This site on a bacterial NUDIX hydrolase is rich in acidic side chains, with histidines, hydrophobic residues and backbone groups among them. A binder has to cover that mixed surface while replacing the water that its charged and polar groups give up. All structures and binding effects here are model predictions, and experiments might show something different.

Target sequence: MIWRTVSHPPPTTTRDFTATTFVVRDKSTLLLWHNKIGAWFPPGGHIDPNELPEEAALREVAEESGLKVELVTTDTVAGTMGHVRLLHSPVCILLEDIEPGHQHIDLIYFARTIDDRAPSLNLREAARLRWCTWEELGADDIAQDIRVLGRQAIEIVSGARDT

Starting minibinder, 73 residues: RHQGGLDDDDDEAIVRYMLNQTRLLAEDGEFRQARRMARRVLRNNPGDPDVQAQANGLLEYTDALDAEARAAQ

The predicted pose of the binder on its target:
């Protein structure tokens, strides 16, 4: 380690807020092929300025898959709050290391499809769409966070429908 | 179109992401995935010597970690 030190400003870590949605249909979750990275990801992206996180979640799903979905949330808080509006809560929030000095605060949502149409939006960057079953998420080329969250999305969204 | 918040039109940001993820995967013991990602960086950036050097350095790093992990078992 360098023994000589001088006072200098600390490195600044920057963080962006993102929203990612695990869409569930027929005991499967939707993944998109990111052509340049060469990996499967759920729909998601940056939350735009002045955009609500739940709006970003729905927008990214629509832009990347053409699907209309409804968010599934576990209410731990109930009741009305007067003029204050309760938003859909993410099921969890991840801190993701993107590159040295930059992280994403990724708000994770689960959703179900509103209609039975196939994903029809495969317009740019040769994005491929795939409905992965619980078992298929176990493949060794699926990232650990996607496996863990995708499997839980399938279980929670499919189970909620049965009740 | 930003999967994980990455802009598909910003090739330098995508490369930085992939190199960082390669290192994280290797340090997590996911050696096959780390190598796959590093090799994709090499294929997609053939004319960039700095990117080539970084991706090859990460392949060497991954091989060293893999060897250490096997020796510890």
């Amino acid at each position: 380690m360098i023994w000589r030190t001088v006072s200098h400003p600390p490195p600044t870590t920057t963080r962006d807020f993102t929203a990612t949605t695990f869409v569930v249909r027929d005991k499967s979750t939707l993944l998109l092929w990111h052509n340049k990275i060469g990996a499967w990801f759920p729909p998601g992206g940056h939350i735009d300025p002045n955009e609500l996180p739940e709006e970003a979640a729905l927008r990214e799903v629509a832009e990347e898959s053409g699907l209309k979905v409804e968010l599934v949330t576990t209410d731990t808080v109930a009741g009305t709050m007067g003029h204050v509006r309760l938003l859909h809560s993410p099921v969890c929030i991840l801190l993701e290391d993107i590159e040295p000095g930059h992280q994403h605060i990724d708000l994770i949502y689960f959703a179900r499809t509103i209609d039975d149409r196939a994903p029809s939006l495969n317009l740019r960057e040769a994005a491929r769409l795939r409905w992965c079953t619980w078992e298929e998420l176990g493949a060794d080329d699926i990232a650990q966070d996607i496996r863990v969250l995708g499997r839980q999305a399938i279980e929670i969204v499919s189970g909620a429908r049965d009740t | 179109r930003h999967q994980g918040g990455l802009d598909d039109d910003d090739d330098e940001a995508i490369v930085r992401y992939m190199l960082n993820q390669t290192r994280l995967l290797a340090e997590d013991g996911e050696f096959r995935q780390a190598r796959r990602m590093a090799r994709r960086v090499l294929r997609n950036n053939p004319g960039d010597p700095d990117v080539q050097a970084q991706a090859n350095g990460l392949l060497e790093y991954t091989d060293a970690l893999d060897a250490e992990a096997r020796a510890a078992q």

## Candidate 1: R16Q

R16Q, in the binder's first helix, is computed to be strongly unfavorable. R16 lies against target E99 and forms a salt bridge with it, which neutral glutamine cannot do. The variant has no reliable pose, so its contacts are unknown, but the charge pair is probably an anchor. The starting design remains the running best.

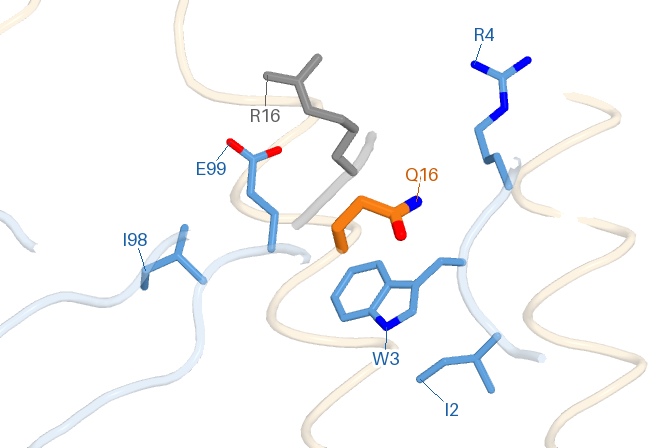
R16Q near target I98 and E99, with the old side chain gray, the new one orange and target residues blue. Dashes in these pictures mark polar contacts in a single prediction; the text counts only contacts that most of the models share.

## Candidate 2: G4R

G4R, in the binder's N-terminal loop, outperforms the start in silico. Glycine offers only a backbone hydrogen bond to target H104. Arginine keeps it, packs against target F41 and forms salt bridges with target E96, D106 and D145. A long cationic side chain appears to suit this acidic cluster, and R4 is carried forward.

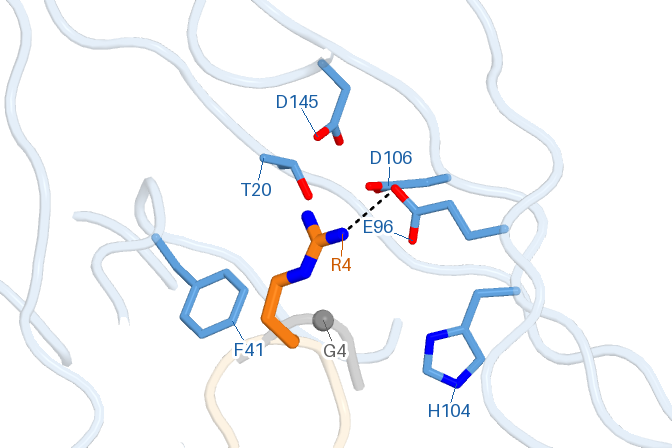
G4R with target F41, E96, H104, D106 and D145.

## Candidate 3: L6I and R36K

With L6I and R36K, the modelled interface is essentially unchanged. Loop position 6 only grazes the target as either isomer. In the second helix, R36 rests on target D141, while lysine hardly reaches it. Binder R40 also loses its hydrogen bond to the backbone of target I37. These contacts seem dispensable, and the running best stands.

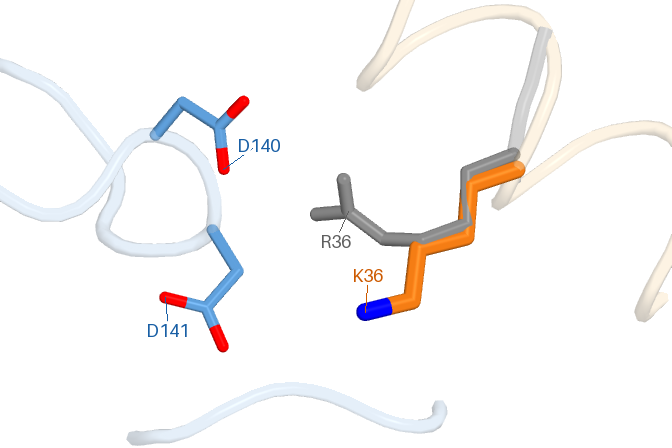
R36K beside target D140 and D141.

## Candidate 4: D8L

D8L is computed to be about neutral. The loop aspartate hydrogen-bonds to target H34. Leucine gives that up and leans on target E125, while the backbone bond to target K36 survives. Packing may compensate for the lost polar contact. The substitution is not kept.

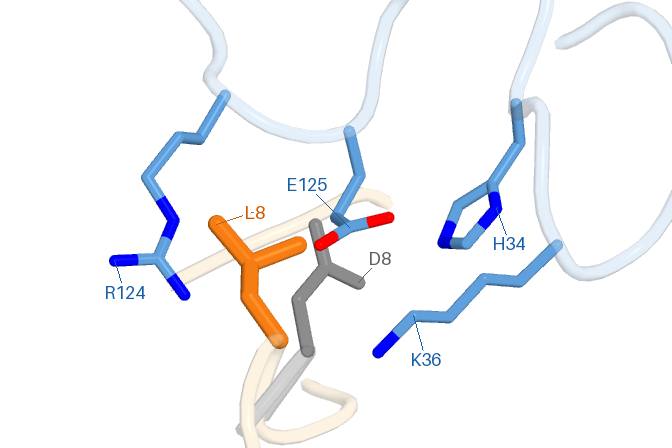
D8L among target H34, K36, R124 and E125.

## Candidate 5: I14V, L24K and R40N

Together, I14V, L24K and R40N are predicted to destabilize the complex greatly. In the first helix, V14 still touches target K36, and K24 gains a salt bridge with target D97. In the second, the shorter N40 loses arginine's hydrogen bonds to the backbone of target N35, K36 and I37. That loss could matter, but so could the smaller residue at 14. All are dropped.

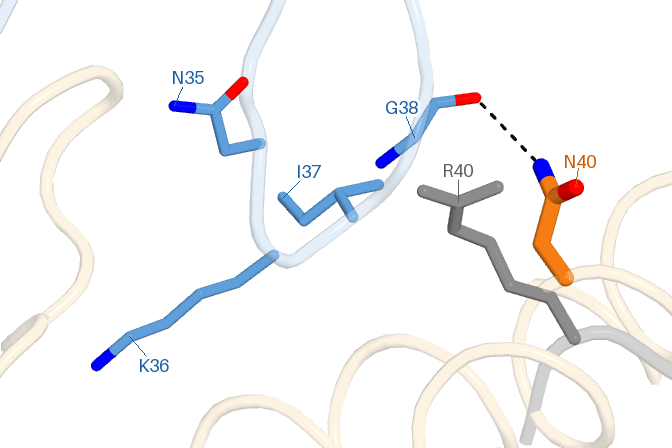
R40N facing target N35, K36, I37 and G38.

## Candidate 6: N20T and R43K

The modelled interface improves with N20T and R43K. In the first helix, T20 keeps asparagine's packing on target I98 and E99 but leaves P100. Position 43 has no steady contact either way. Elsewhere, binder R4, Q33 and N44 gain hydrogen bonds to the backbone of target G44, I142 and K36 respectively, while R40 lets go of target I37. The binder may be seating differently, though neither substitution can be credited alone. Both enter the running best.

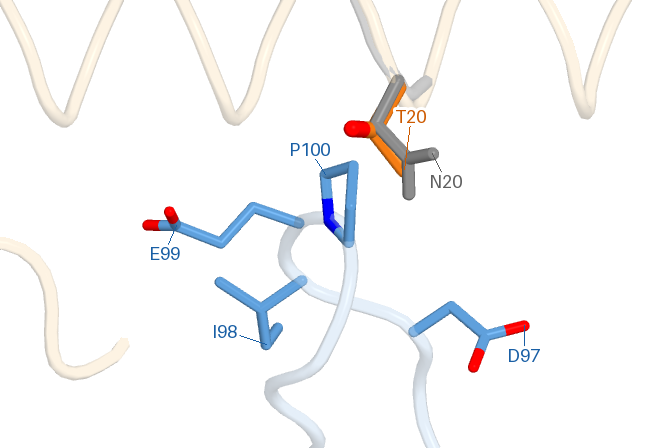
N20T beside target D97, I98, E99 and P100.

## Candidate 7: R4Y, D11L and R40S

R4Y, D11L and R40S underperform severely in silico, and no trustworthy pose emerges. They remove the charges that pair R4 with target E96 and D11, in the first helix, with target K36, along with R40's long reach to the target backbone. The combined loss is a plausible cause, but blame cannot be divided. The running best stays.

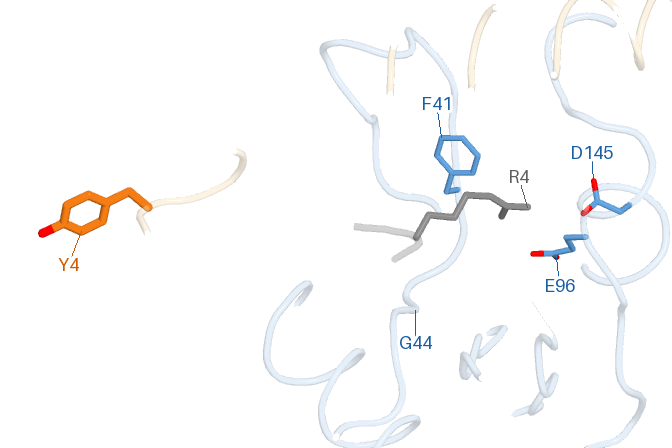
R4Y laid onto the earlier design's pose, with target F41, G44, E96 and D145.

## Candidate 8: E30Q and R40I

E30Q with R40I leaves predicted stability about level. Q30, in the loop between helices, turns a faint contact with target Q144 into a hydrogen bond. I40 loses arginine's bonds to the backbone of target N35 and K36, while binder R36 picks one up at target G38. So R40 is replaceable here, perhaps because other donors compensate. Neither substitution is kept.

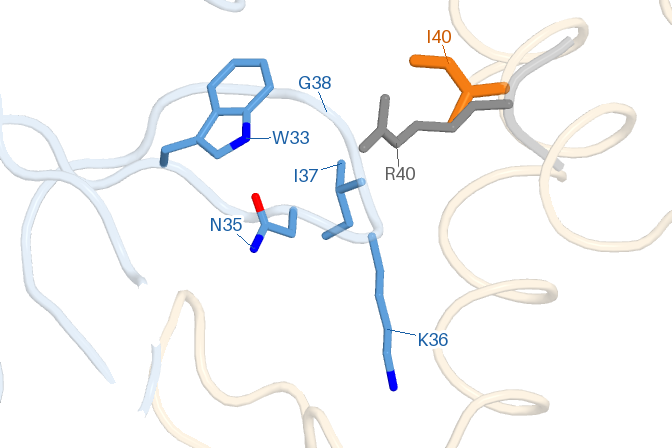
R40I near target N35, K36, I37 and G38.

## Candidate 9: I14F

With I14F, the modelled interface deteriorates sharply. Isoleucine packs on target K36, and phenylalanine extends that contact to target H34 and I37. However, binder R4 and N44 lose their bonds to the backbone of target G44 and K36. The ring may nudge the binder out of register despite touching more surface. I14 stays.

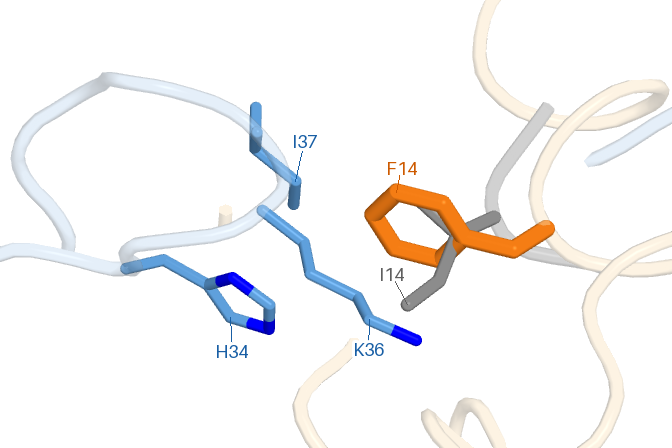
I14F against target H34, K36 and I37.

## Candidate 10: D8N and I14L

The pair D8N and I14L is computed to be highly unfavorable. N8 loses aspartate's hydrogen bonds to target H34 and K36. L14 adds contact with target I37, but binder R40 and N44 both release the backbone of target K36. Valine, phenylalanine and leucine at 14 all appear in poor candidates, suggesting a need for isoleucine's exact shape, though only phenylalanine is tested alone. Both substitutions are discarded.

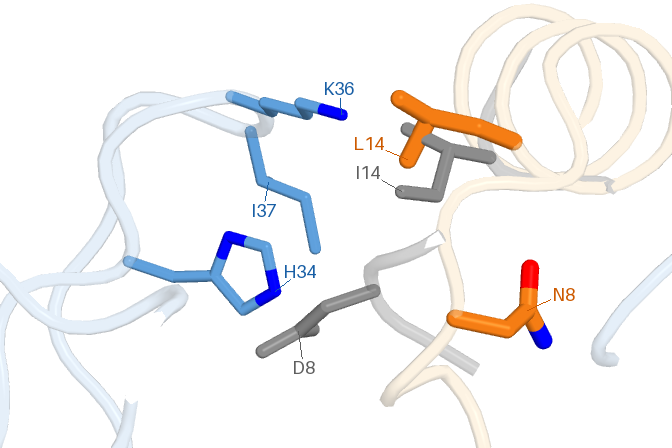
I14L and D8N with target H34, K36 and I37.

## Candidate 11: Q3L, D8P and V51P

Q3L, D8P and V51P are jointly predicted to stabilize the complex. In the N-terminal loop, Q3 touches target H34 and hydrogen-bonds to the backbone of target L32. L3 instead nestles among target L32, H34, F41, L123 and E125, with a backbone bond to E125. P8 gives up the bond to target H34, keeps the one to target K36 and packs on target E125. Binder D9 gains a salt bridge with target R124.

Position 51, in the third helix, makes no steady contact. Burying leucine and stiffening the loop with proline are plausible explanations, though neither is isolated. All three are carried forward.

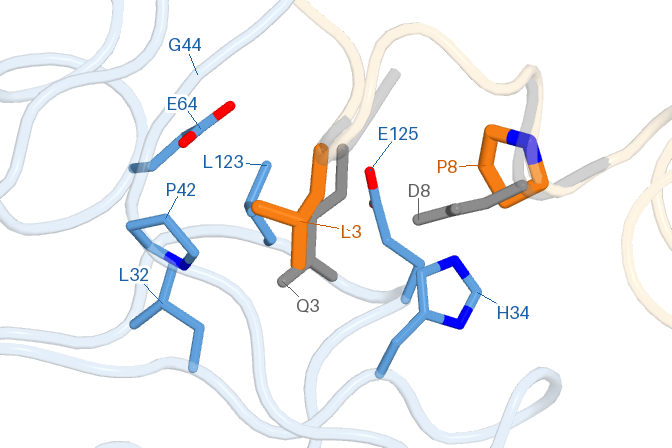
Q3L and D8P with target L32, H34, L123 and E125.

## Candidate 12: Q21M, R36K and R40E

The set Q21M, R36K and R40E underperforms in silico. M21, in the first helix, cannot make glutamine's hydrogen bond to the backbone of target D97. Binder K36 trades packing on target D141 for a bond to the backbone of target G38. E40 loses arginine's backbone bonds, and a carboxylate is probably a poor partner for carbonyl oxygens. The shares are unclear, and the running best holds.

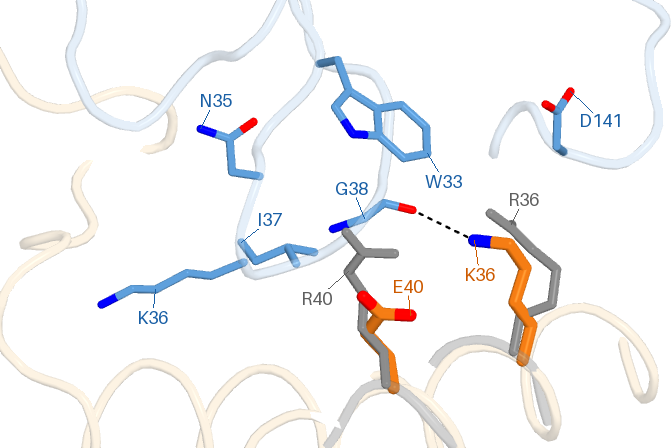
R40E and R36K near target N35, K36, G38 and D141.

## Candidate 13: R4K and D11F

R4K plus D11F is computed to make little difference. Lysine reproduces arginine's contacts with target F41, G44 and E96, suggesting that either cation serves. F11 loses the salt bridge with target K36 and finds no steady replacement, so that bridge seems optional here. Neither is adopted.

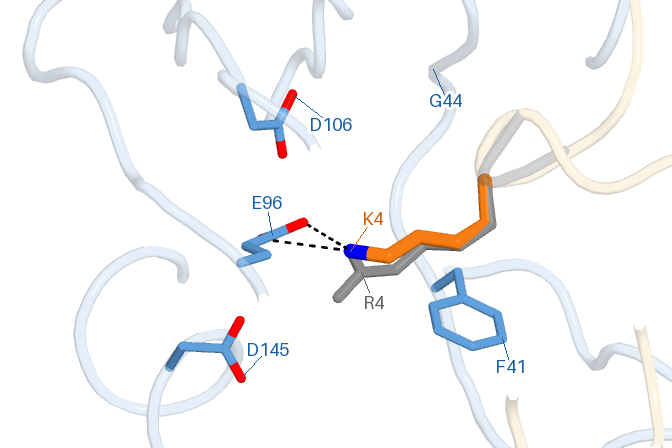
R4K with target F41, G44, E96, D106 and D145.

## Candidate 14: D28N and D50E

After D28N and D50E, the modelled interface holds about steady. Neither aspartate has a stable target contact. N28, in the first helix, merely brushes target Q144, and E50, in the third, stays uninvolved. Binder Q33 loses its bond to the backbone of target I142 at no evident net cost. The running best is unchanged.

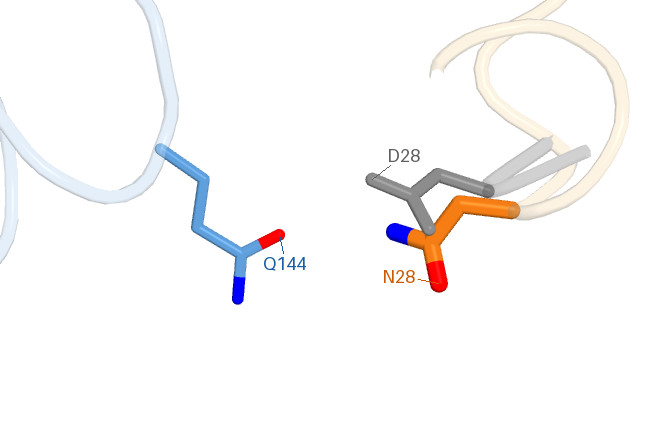
D28N near target Q144.

## Candidate 15: R1N, P8W and R36S

In combination, R1N, P8W and R36S are predicted to destabilize the complex. N1 touches target E63 but loses R1's backbone bond to target E60. W8 shifts from target E125 toward H34, N35 and K36, and S36 no longer reaches target D141. Removing positive charge near acidic residues may contribute, as may losing proline's rigidity. None is retained.

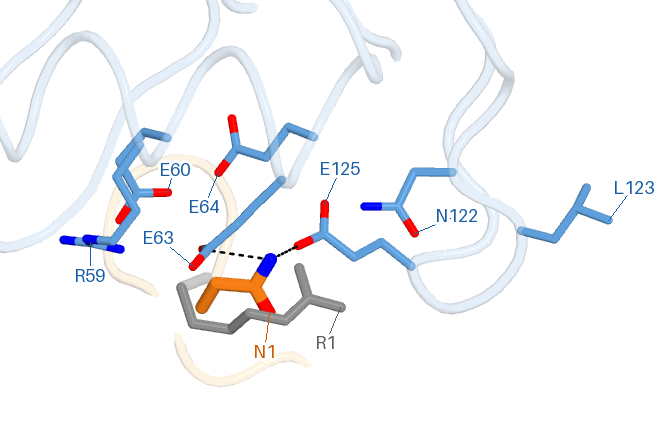
R1N near target E60, E63, E64 and E125.

## Candidate 16: R1K, R4L and D11V

R1K, R4L and D11V together are computed to be unfavorable. K1 loses the backbone bond to target E60, and V11 cannot form a salt bridge with target K36. L4 keeps the contacts with target F41 and G44 but not the bridge to E96. Since the K4 and F11 pair is tolerated, the missing charge at 4 is a likely contributor, although position 1 may also matter. These are not kept.

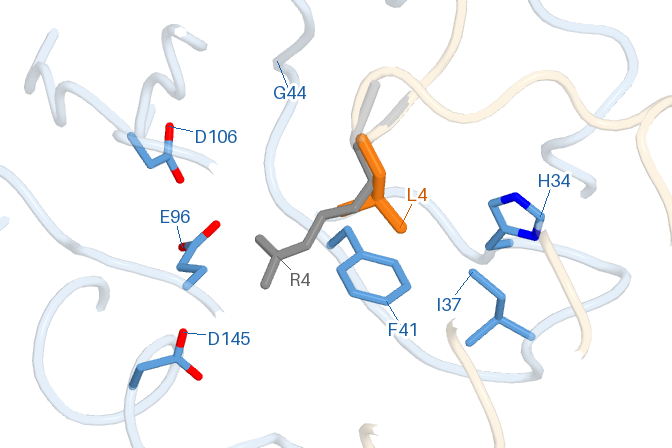
R4L with target F41, G44, E96, D106 and D145.

## The overall best design

Candidate 11 is the overall best, carrying Q3L, G4R, D8P, N20T, R43K and V51P. It far outperforms the start in silico, and its interface is predicted with confidence.

Final sequence: RHLRGLDPDDDEAIVRYMLTQTRLLAEDGEFRQARRMARRVLKNNPGDPDPQAQANGLLEYTDALDAEARAAQ

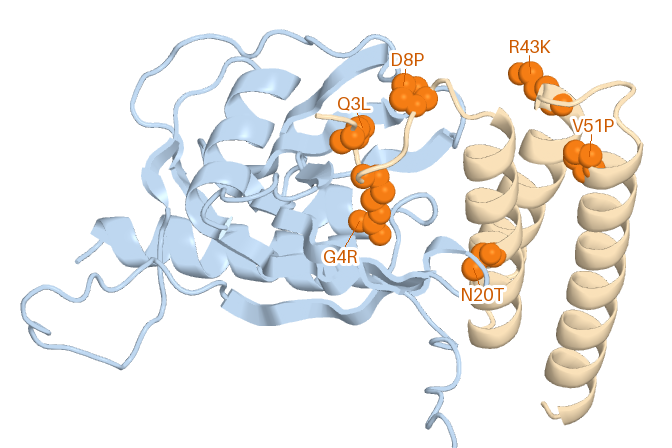
The final complex, with the target pale blue, the binder pale orange and side chains that differ from the start as orange spheres.

The predictions favor a binder with long cationic side chains at position 4, facing target E96, and position 16, facing target E99. In the N-terminal loop, they favor leucine at 3 in the patch around target L32, F41 and L123, accompanied by proline at 8. Along the first helix, the preferred design keeps isoleucine at 14, hydrophobic Y17 and M18 against target I37, compact T20 on target I98, and Q21 bonded to the backbone of target D97. The second helix adds R32 opposite target D140 and hydrogen-bond donors at 33, 40 and 44, although R40 can be replaced in at least one setting.

The clearest things to avoid are glutamine at 16 and an aromatic ring at 14. Other shapes at 14, uncharged residues at 4 and an acid at 40 are also suspect, on evidence from combined substitutions. Extra contact is not enough in these models when it comes at the expense of the charge pairs and backbone bonds already in place.